# Mutational analysis of a minibinder against a DUF305 domain-containing protein

The starting design was a 68-residue minibinder that rested two helices against a largely helical surface of its target, a DUF305 domain-containing protein from Micrococcaceae. All structures and outcomes described here were computed predictions about the binding interface, and none was measured.

Target sequence: MNEHGEHAMDIMKKHDPQSYAQIEDPESYFSALGEDIQQQIWDLSDQLIPTRGEEPPLEYVGLVNMAKFRARGQVYQETIYASIPPEPEEMEEMQPPPSEEQ

Starting binder sequence: PPPPSPAVRRTARRLRRMMRSGPSARWIRAHIESRLRRAEGSGLSARDRRVEVDVYRRLFEEVDRAAA

Folding the sequences together gives this model.
Amino acid sequence: MNEHGEHAMDIMKKHDPQSYAQIEDPESYFSALGEDIQQQIWDLSDQLIPTRGEEPPLEYVGLVNMAKFRARGQVYQETIYASIPPEPEEMEEMQPPPSEEQ
Amino acid sequence: PPPPSPAVRRTARRLRRMMRSGPSARWIRAHIESRLRRAEGSGLSARDRRVEVDVYRRLFEEVDRAAA
């Protein structure tokens, strides 16, 4: 299990324990999830890195590093954080959602 | 249409392994949607992107069938 799978498992255990409890084989599930997240970060990094033009070498390295940071954050948002259920409902019913219907 | 690439086939096998490991339909759906986003932004031809998207849409249908 890689760091992405460990992070996803930690997040699911803490913030979506109902979904965690449904998994028969957590090690197998999060190992596969972590592998796919790693591959997605690689793929998205490639999409975000501009085609090498006439940038100086150090400037290009900076663009590559920025793309890697953005890719990891976006994949984590899409594959881990987006699935977390909203805050406990007990507090929200006093405030009908201000966002519109909705 | 051309067959899926080896990389797409490896990804599909991995996703099926996740589906068999446990019924986290919400998490698996979000993950397939993330893969669809990667396919849409890829540098592949429109034809090759369509092949990949079709693979993930079939997996999405399998998730819905298993969850129903």
């Amino acid at each position: 299990m890689n760091e992405h799978g460990e992070h996803a498992m930690d997040i699911m255990k803490k913030h979506d324990p109902q979904s965690y409890a449904q998994i028969e084989d957590p090690e197998s599930y999060f190992s596969a999830l972590g592998e796919d997240i790693q591959q997605q970060i690689w793929d998205l990094s490639d999409q975000l890195i501009p085609t090498r033009g006439e940038e100086p070498p150090l400037e290009y390295v900076g663009l590559v590093n920025m793309a890697k940071f953005r890719a990891r954050g976006q994949v984590y948002q899409e594959t881990i954080y987006a699935s977390i259920p909203p805050e406990p409902e007990e507090m929200e019913e006093m405030q009908p959602p201000p966002s519109e219907e909705q | 249409p051309p067959p899926p690439s080896p990389a797409v086939r490896r990804t599909a096998r991995r996703l099926r392994r996740m589906m068999r490991s446990g019924p986290s339909a919400r998490w698996i759906r979000a993950h397939i949607e993330s893969r669809l986003r990667r396919a849409e932004g890829s540098g592949l031809s429109a034809r090759d992107r369509r092949v990949e998207v079709d693979v993930y849409r079939r997996l999405f249908e399998e998730v819905d069938r298993a969850a129903a």

On the binder's first helix, R14 formed salt bridges with target E35 and D36, M18 lay against target Y29, A32 and L33, and S21 made backbone hydrogen bonds with target E24 and D25. On the second helix, W27 nestled among target M12, I80 and S83, while R26, R35, R37 and R38 paired with acidic target residues. Each trial mutated the best design so far, termed the baseline, and was compared with it.

## Trial 1: Positions 1 and 31

The first trial combined P to S at position 1 with H to L at position 31. P1 had no stable target contact, whereas H31, on the second helix, touched target L33, D36 and T79 and hydrogen-bonded to D36 and Q40. The binder with both mutations was predicted to outbind the starting design and became the baseline.

L31 kept the packing against target L33 and T79 without histidine's hydrogen bonds, and S1 remained unengaged. A nonpolar side chain may have suited this patch better, although neither mutation was tested alone.

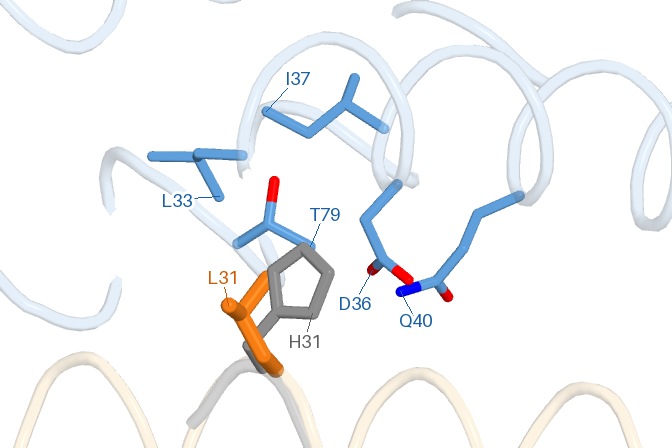
H to L at position 31 (old side chain gray, new orange), with target L33, D36, I37, Q40 and T79 in blue. These views use one predicted model apiece and draw its polar contacts as dashes; the text follows the consensus of the predictions, so the two can differ.

## Trial 2: Position 27

W to L at position 27 replaced an indole that contacted target M12, I80 and S83 and hydrogen-bonded to target D16. Against the baseline, the variant was predicted to bind more weakly, and it was discarded.

L27 reached only target L33 and S83, and binder I28 lost touch with target Y29. Leucine is smaller and has no side-chain hydrogen-bond donor, which probably counted against it here.

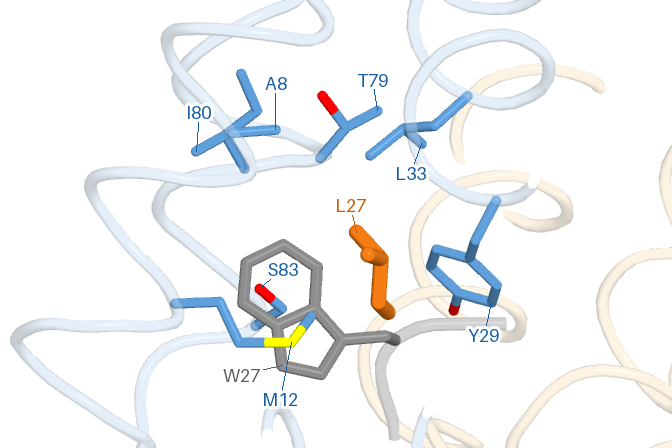
W to L at position 27, with target A8, M12, L33, I80 and S83.

## Trial 3: Positions 21 and 24

S to A at position 21, ending the first helix, accompanied S to A at position 24 in the adjoining loop. In the baseline, S21 only grazed target Q22, I23, E24 and Y29, while S24 hydrogen-bonded to target S19 and Q22. With both alanines, the binder ranked above the baseline in predicted binding and replaced it.

A21 recovered the backbone hydrogen bonds to target E24 and D25. Both alanines packed against target Y29, to which A24 also made a backbone hydrogen bond, and binder R17 gained a salt bridge to target E35. Together, the mutations may have seated the turn more closely.

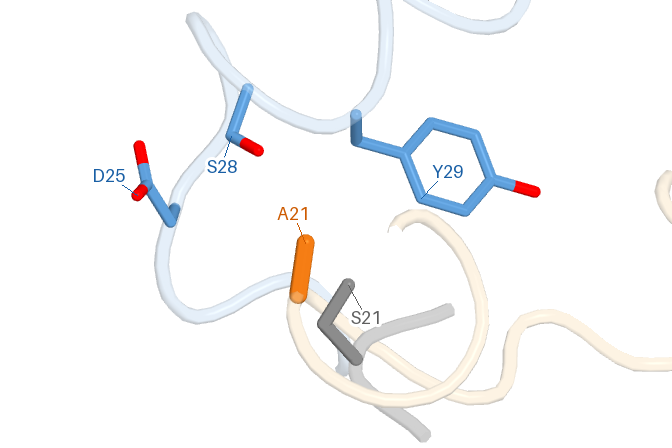
S to A at position 21, with target D25, S28 and Y29.

## Trial 4: Position 27

W to L at position 27 was repeated on the new baseline, where the tryptophan touched target I11 as well as its earlier partners. In the model, this mutation tended to leave binding alone, and it was not kept.

L27 contacted target M12, L33 and S83, while binder A24 gained contacts with target M12 and I23. This packing may have offset the missing indole, suggesting that the cost depended on the surrounding residues.

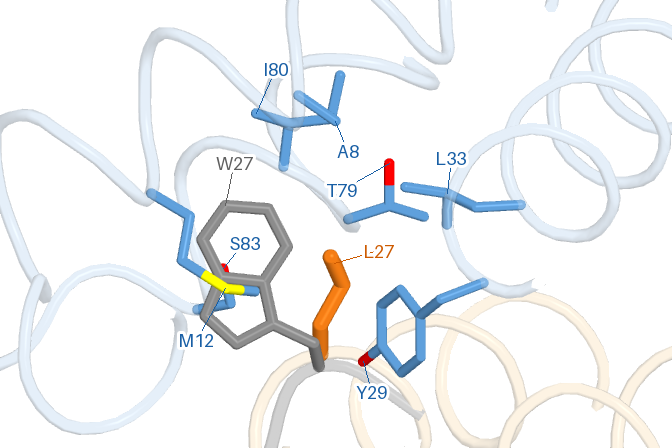
W to L at position 27, with target M12, Y29, L33, I80 and S83.

## Trial 5: Positions 17 and 28

This trial paired R to L at position 17 with I to W at position 28. R17, on the first helix, had bridged to target E35, and I28, on the second, had leaned on target Y29. The result was a far weaker predicted hit than the baseline, which was retained.

Neither new residue held a stable contact, and binder A21 lost its backbone bonds to target E24 and D25. The missing charge, a bulky ring unsettling the nearby turn, or both could have been responsible.

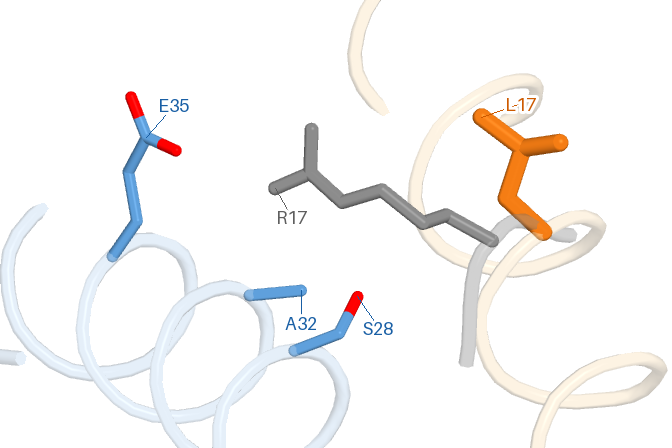
R to L at position 17, with target S28, A32 and E35.

## Trial 6: Positions 17 and 35

R to E at position 17 came with R to E at position 35. R17 had paired with target E35, while R35 had paired with target D36 and D43 and touched Q40. The binder with these mutations was predicted to underperform the baseline by a wide margin and was dropped.

Binder E17 made no lasting contact, and the glutamate at position 35 sat near the like charge of target D36. Reversing two charges opposite an acidic helix plausibly replaced attraction with repulsion, though their shares could not be separated.

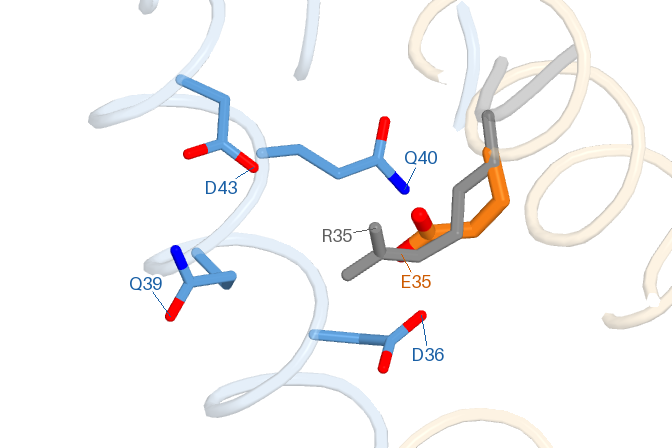
R to E at position 35, with target D36, Q39, Q40 and D43.

## Trial 7: Positions 15 and 37

L to R at position 15 was combined with R to K at position 37. L15, on the first helix, had only brushed target D36, and R37, on the second, had formed a salt bridge with target E78. Relative to the baseline, the variant was predicted to bind far more weakly and was set aside.

The binder could not be placed reliably on the target, so contacts offered no explanation. One possibility was that arginine disrupted hydrophobic packing within the binder.

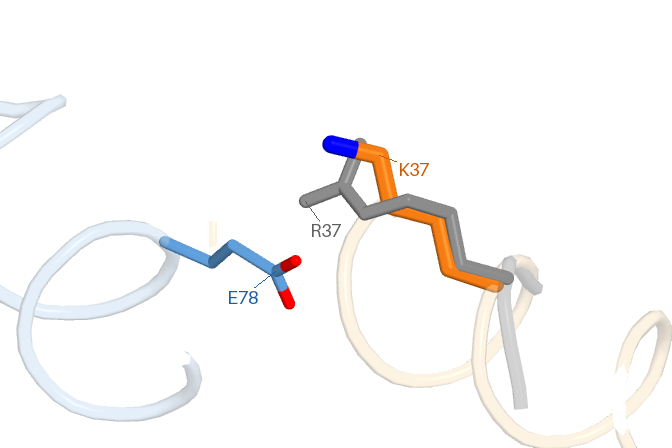
R to K at position 37, with target E78.

## Trial 8: Positions 22 and 27

G to D at position 22, in the loop, joined W to L at position 27. G22 had skimmed target Q22, I23, E24 and Y29, while W27 had engaged target I11, M12, D16, I80 and S83. With this pair, the binder ranked below the baseline in computed binding, and neither mutation was kept.

D22 packed against target I23 and Y29 and hydrogen-bonded to the latter, while L27 touched target M12, L33 and S83. However, binder R14 and R17 lost their salt bridges to target E35, and A21 its backbone bond to target E24. These losses, with that of the indole, may have outweighed the gains.

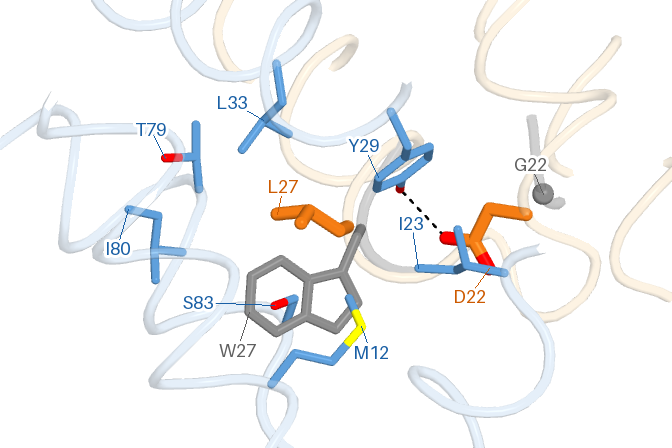
W to L at position 27 and G to D at position 22, with target M12, I23, Y29, L33 and S83.

## Trial 9: Positions 24 and 37

A to I at position 24 was tested with R to E at position 37. A24 had rested on target Y29, and R37 had paired with target E78. Together, the mutations left predicted binding about the same, and the baseline stood.

I24 spread across target S19, I23 and Y29, whereas E37 faced the like charge of target E78. Extra packing may have balanced the repulsion, or both changes may have mattered little.

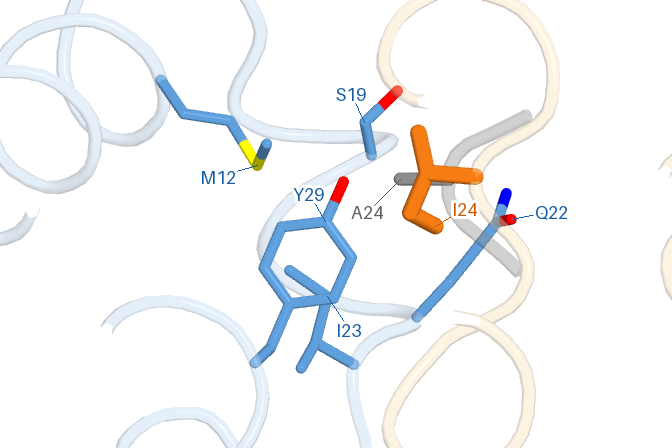
A to I at position 24, with target M12, S19, Q22, I23 and Y29.

## Trial 10: Position 30

A to S at position 30 added a hydroxyl to a second-helix residue that touched target T79. This binder was a stronger predicted hit than the baseline and was carried forward.

S30 preserved that contact and added a hydrogen bond to target S83. Elsewhere, binder A24 gained packing with target I23, and binder R38 with target Q47. The likely benefit was reaching a polar partner with little added bulk.

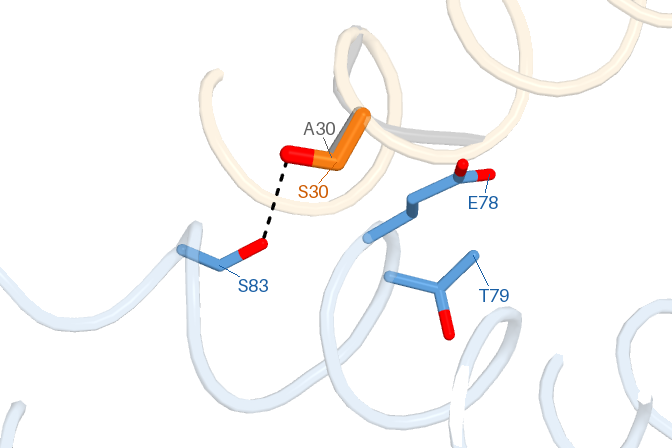
A to S at position 30, with target E78, T79 and S83.

## Trial 11: Position 35

R to A at position 35 shortened a side chain that paired with target D36 and lay against Q40. The binder with this mutation was predicted to match the baseline, which stayed in place.

A35 scarcely reached target Q40, while binder R38 picked up contact with target D43. The salt bridge thus appeared dispensable, suggesting that the decline in trial 6 arose from introducing negative charge, losing R17, or both.

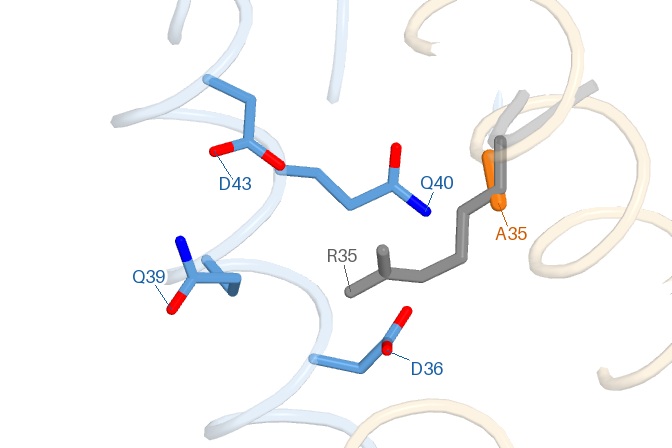
R to A at position 35, with target D36, Q39, Q40 and D43.

## Trial 12: Positions 11 and 27

T to S at position 11 accompanied W to L at position 27. T11, on the first helix, had made marginal contact with target D36, while W27 now spanned target A8, I11, M12, I80 and S83 and bonded to D16. Compared with the baseline, the variant was expected to bind far more weakly and was rejected.

S11 hydrogen-bonded to target D36, but L27 covered only target M12, L33 and S83. Binder S30 also exchanged its bond to target S83 for one to the backbone of target T79. The indole may have mattered more in this baseline, although the serine mutation could have contributed.

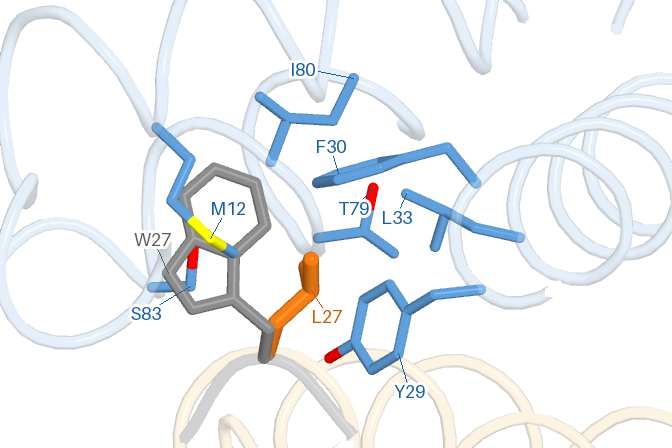
W to L at position 27, with target M12, F30, L33, T79, I80 and S83.

## Trial 13: Positions 28 and 30

I to E at position 28 was paired with S to A at position 30. I28 had touched target Y29, and S30 had touched target T79 and bonded to S83. With both mutations, the binder ranked alongside the baseline in predicted binding and did not displace it.

E28 kept the packing against target Y29 and added a hydrogen bond to it, while A30 lost the bond to target S83. One polar interaction may have compensated for the other.

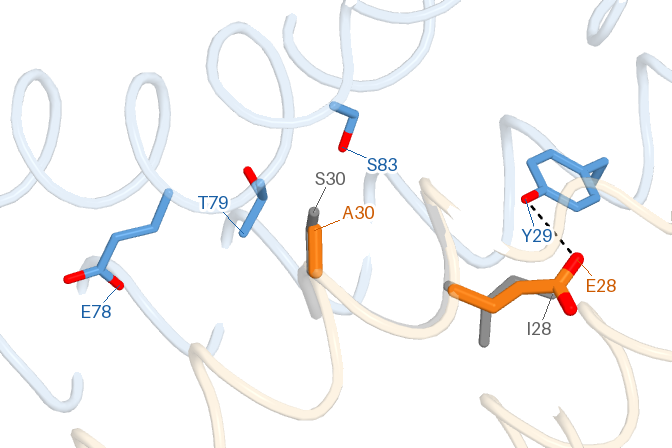
S to A at position 30 and I to E at position 28, with target Y29, E78, T79 and S83.

## Trial 14: Position 7

A to S at position 7 altered a first-helix residue with no persistent target contact. The mutation tended to leave modelled binding unchanged and was not adopted.

S7 was equally unengaged, which probably explained the result. Binder R38 lost a hydrogen bond to target Q40 and packing with Q47, without evident cost.

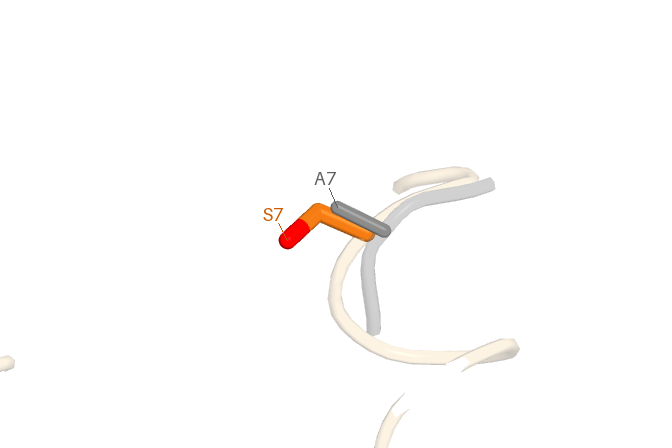
A to S at position 7, with no target residue near enough to be drawn.

## Trial 15: Position 24

A to T at position 24 enlarged a loop residue that touched target S19, I23 and Y29. The binder with threonine was predicted to equal the baseline, so alanine stayed.

T24 kept the same partners and hydrogen-bonded to target Y29, but binder W27 lost contact with target A8 and I11, and binder I28 with target Y29. The site seemed to accommodate a branched residue without net benefit.

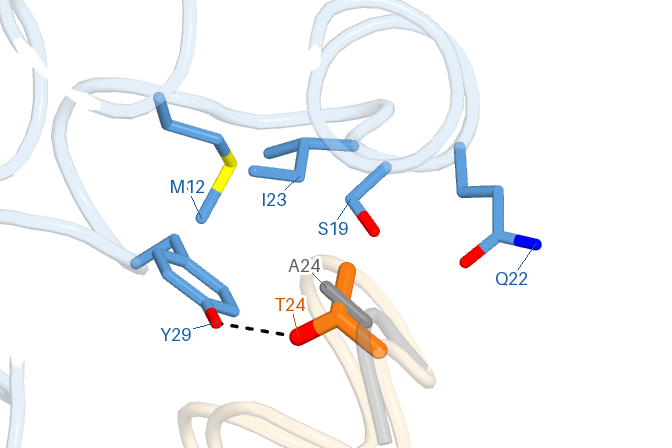
A to T at position 24, with target M12, S19, Q22, I23 and Y29.

## Trial 16: Positions 11 and 28

T to S at position 11 was combined with I to E at position 28. T11 had grazed target D36, and I28 had rested against target Y29. The variant and the baseline were predicted to bind about equally, and the baseline was kept.

S11 hydrogen-bonded to target D36 and E28 to target Y29, while binder R14 lost its packing with target A32 and its salt bridge to E35. These changes may have cancelled out. The tolerance of S11 here also pointed toward leucine as the main liability in trial 12.

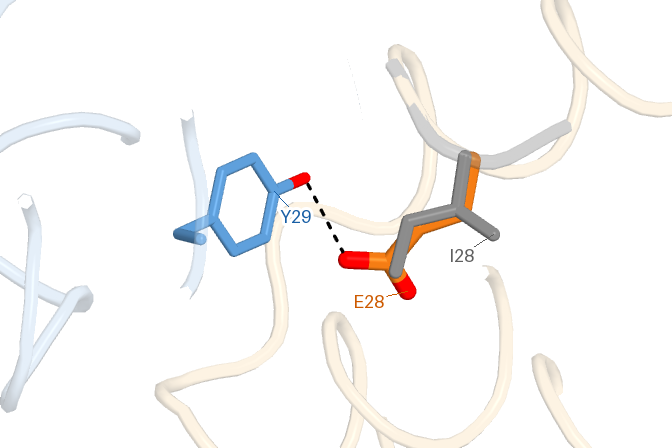
I to E at position 28, with target Y29.

## The final design and the target's preferences

The best design overall emerged from trial 10. It carried P to S at position 1, S to A at positions 21 and 24, A to S at position 30 and H to L at position 31. Its predicted binding was far better than that of the starting design, and its interface was modelled with confidence.

Final binder sequence: SPPPSPAVRRTARRLRRMMRAGPAARWIRSLIESRLRRAEGSGLSARDRRVEVDVYRRLFEEVDRAAA

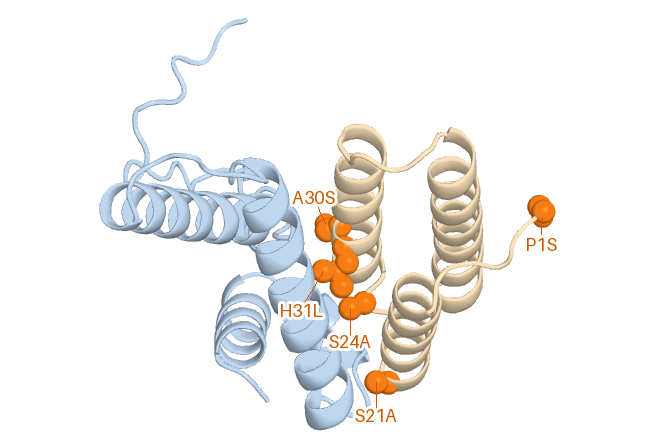
The final complex, with the target in pale blue, the binder in pale orange and the side chains that differ from the start as orange spheres.

The predictions favored a largely nonpolar center, with binder M18, I28 and L31 covering target Y29, L33 and T79, and W27 both packing around target M12 and I80 and bonding to D16. Small residues suited the neighboring sites: alanines at positions 21 and 24, introduced together, lay against target Y29, and serine at position 30 reached target S83. Around this center, binder R14, R17, R26 and R38 met acidic target residues, although positions 14, 18, 26 and 38 were never mutated and their importance was inferred from contacts alone.

Position 24 tolerated threonine and position 35 alanine, while position 28 accepted glutamate in paired mutations. The predictions generally argued against leucine at position 27. They also disfavored the combinations that removed R17 while placing tryptophan at position 28 or glutamate at position 35, and the pairing of arginine at position 15 with lysine at position 37. Overall, they favored a binder that kept its tryptophan, held its turn close to target Y29 and presented positive charge to target E35 and D36.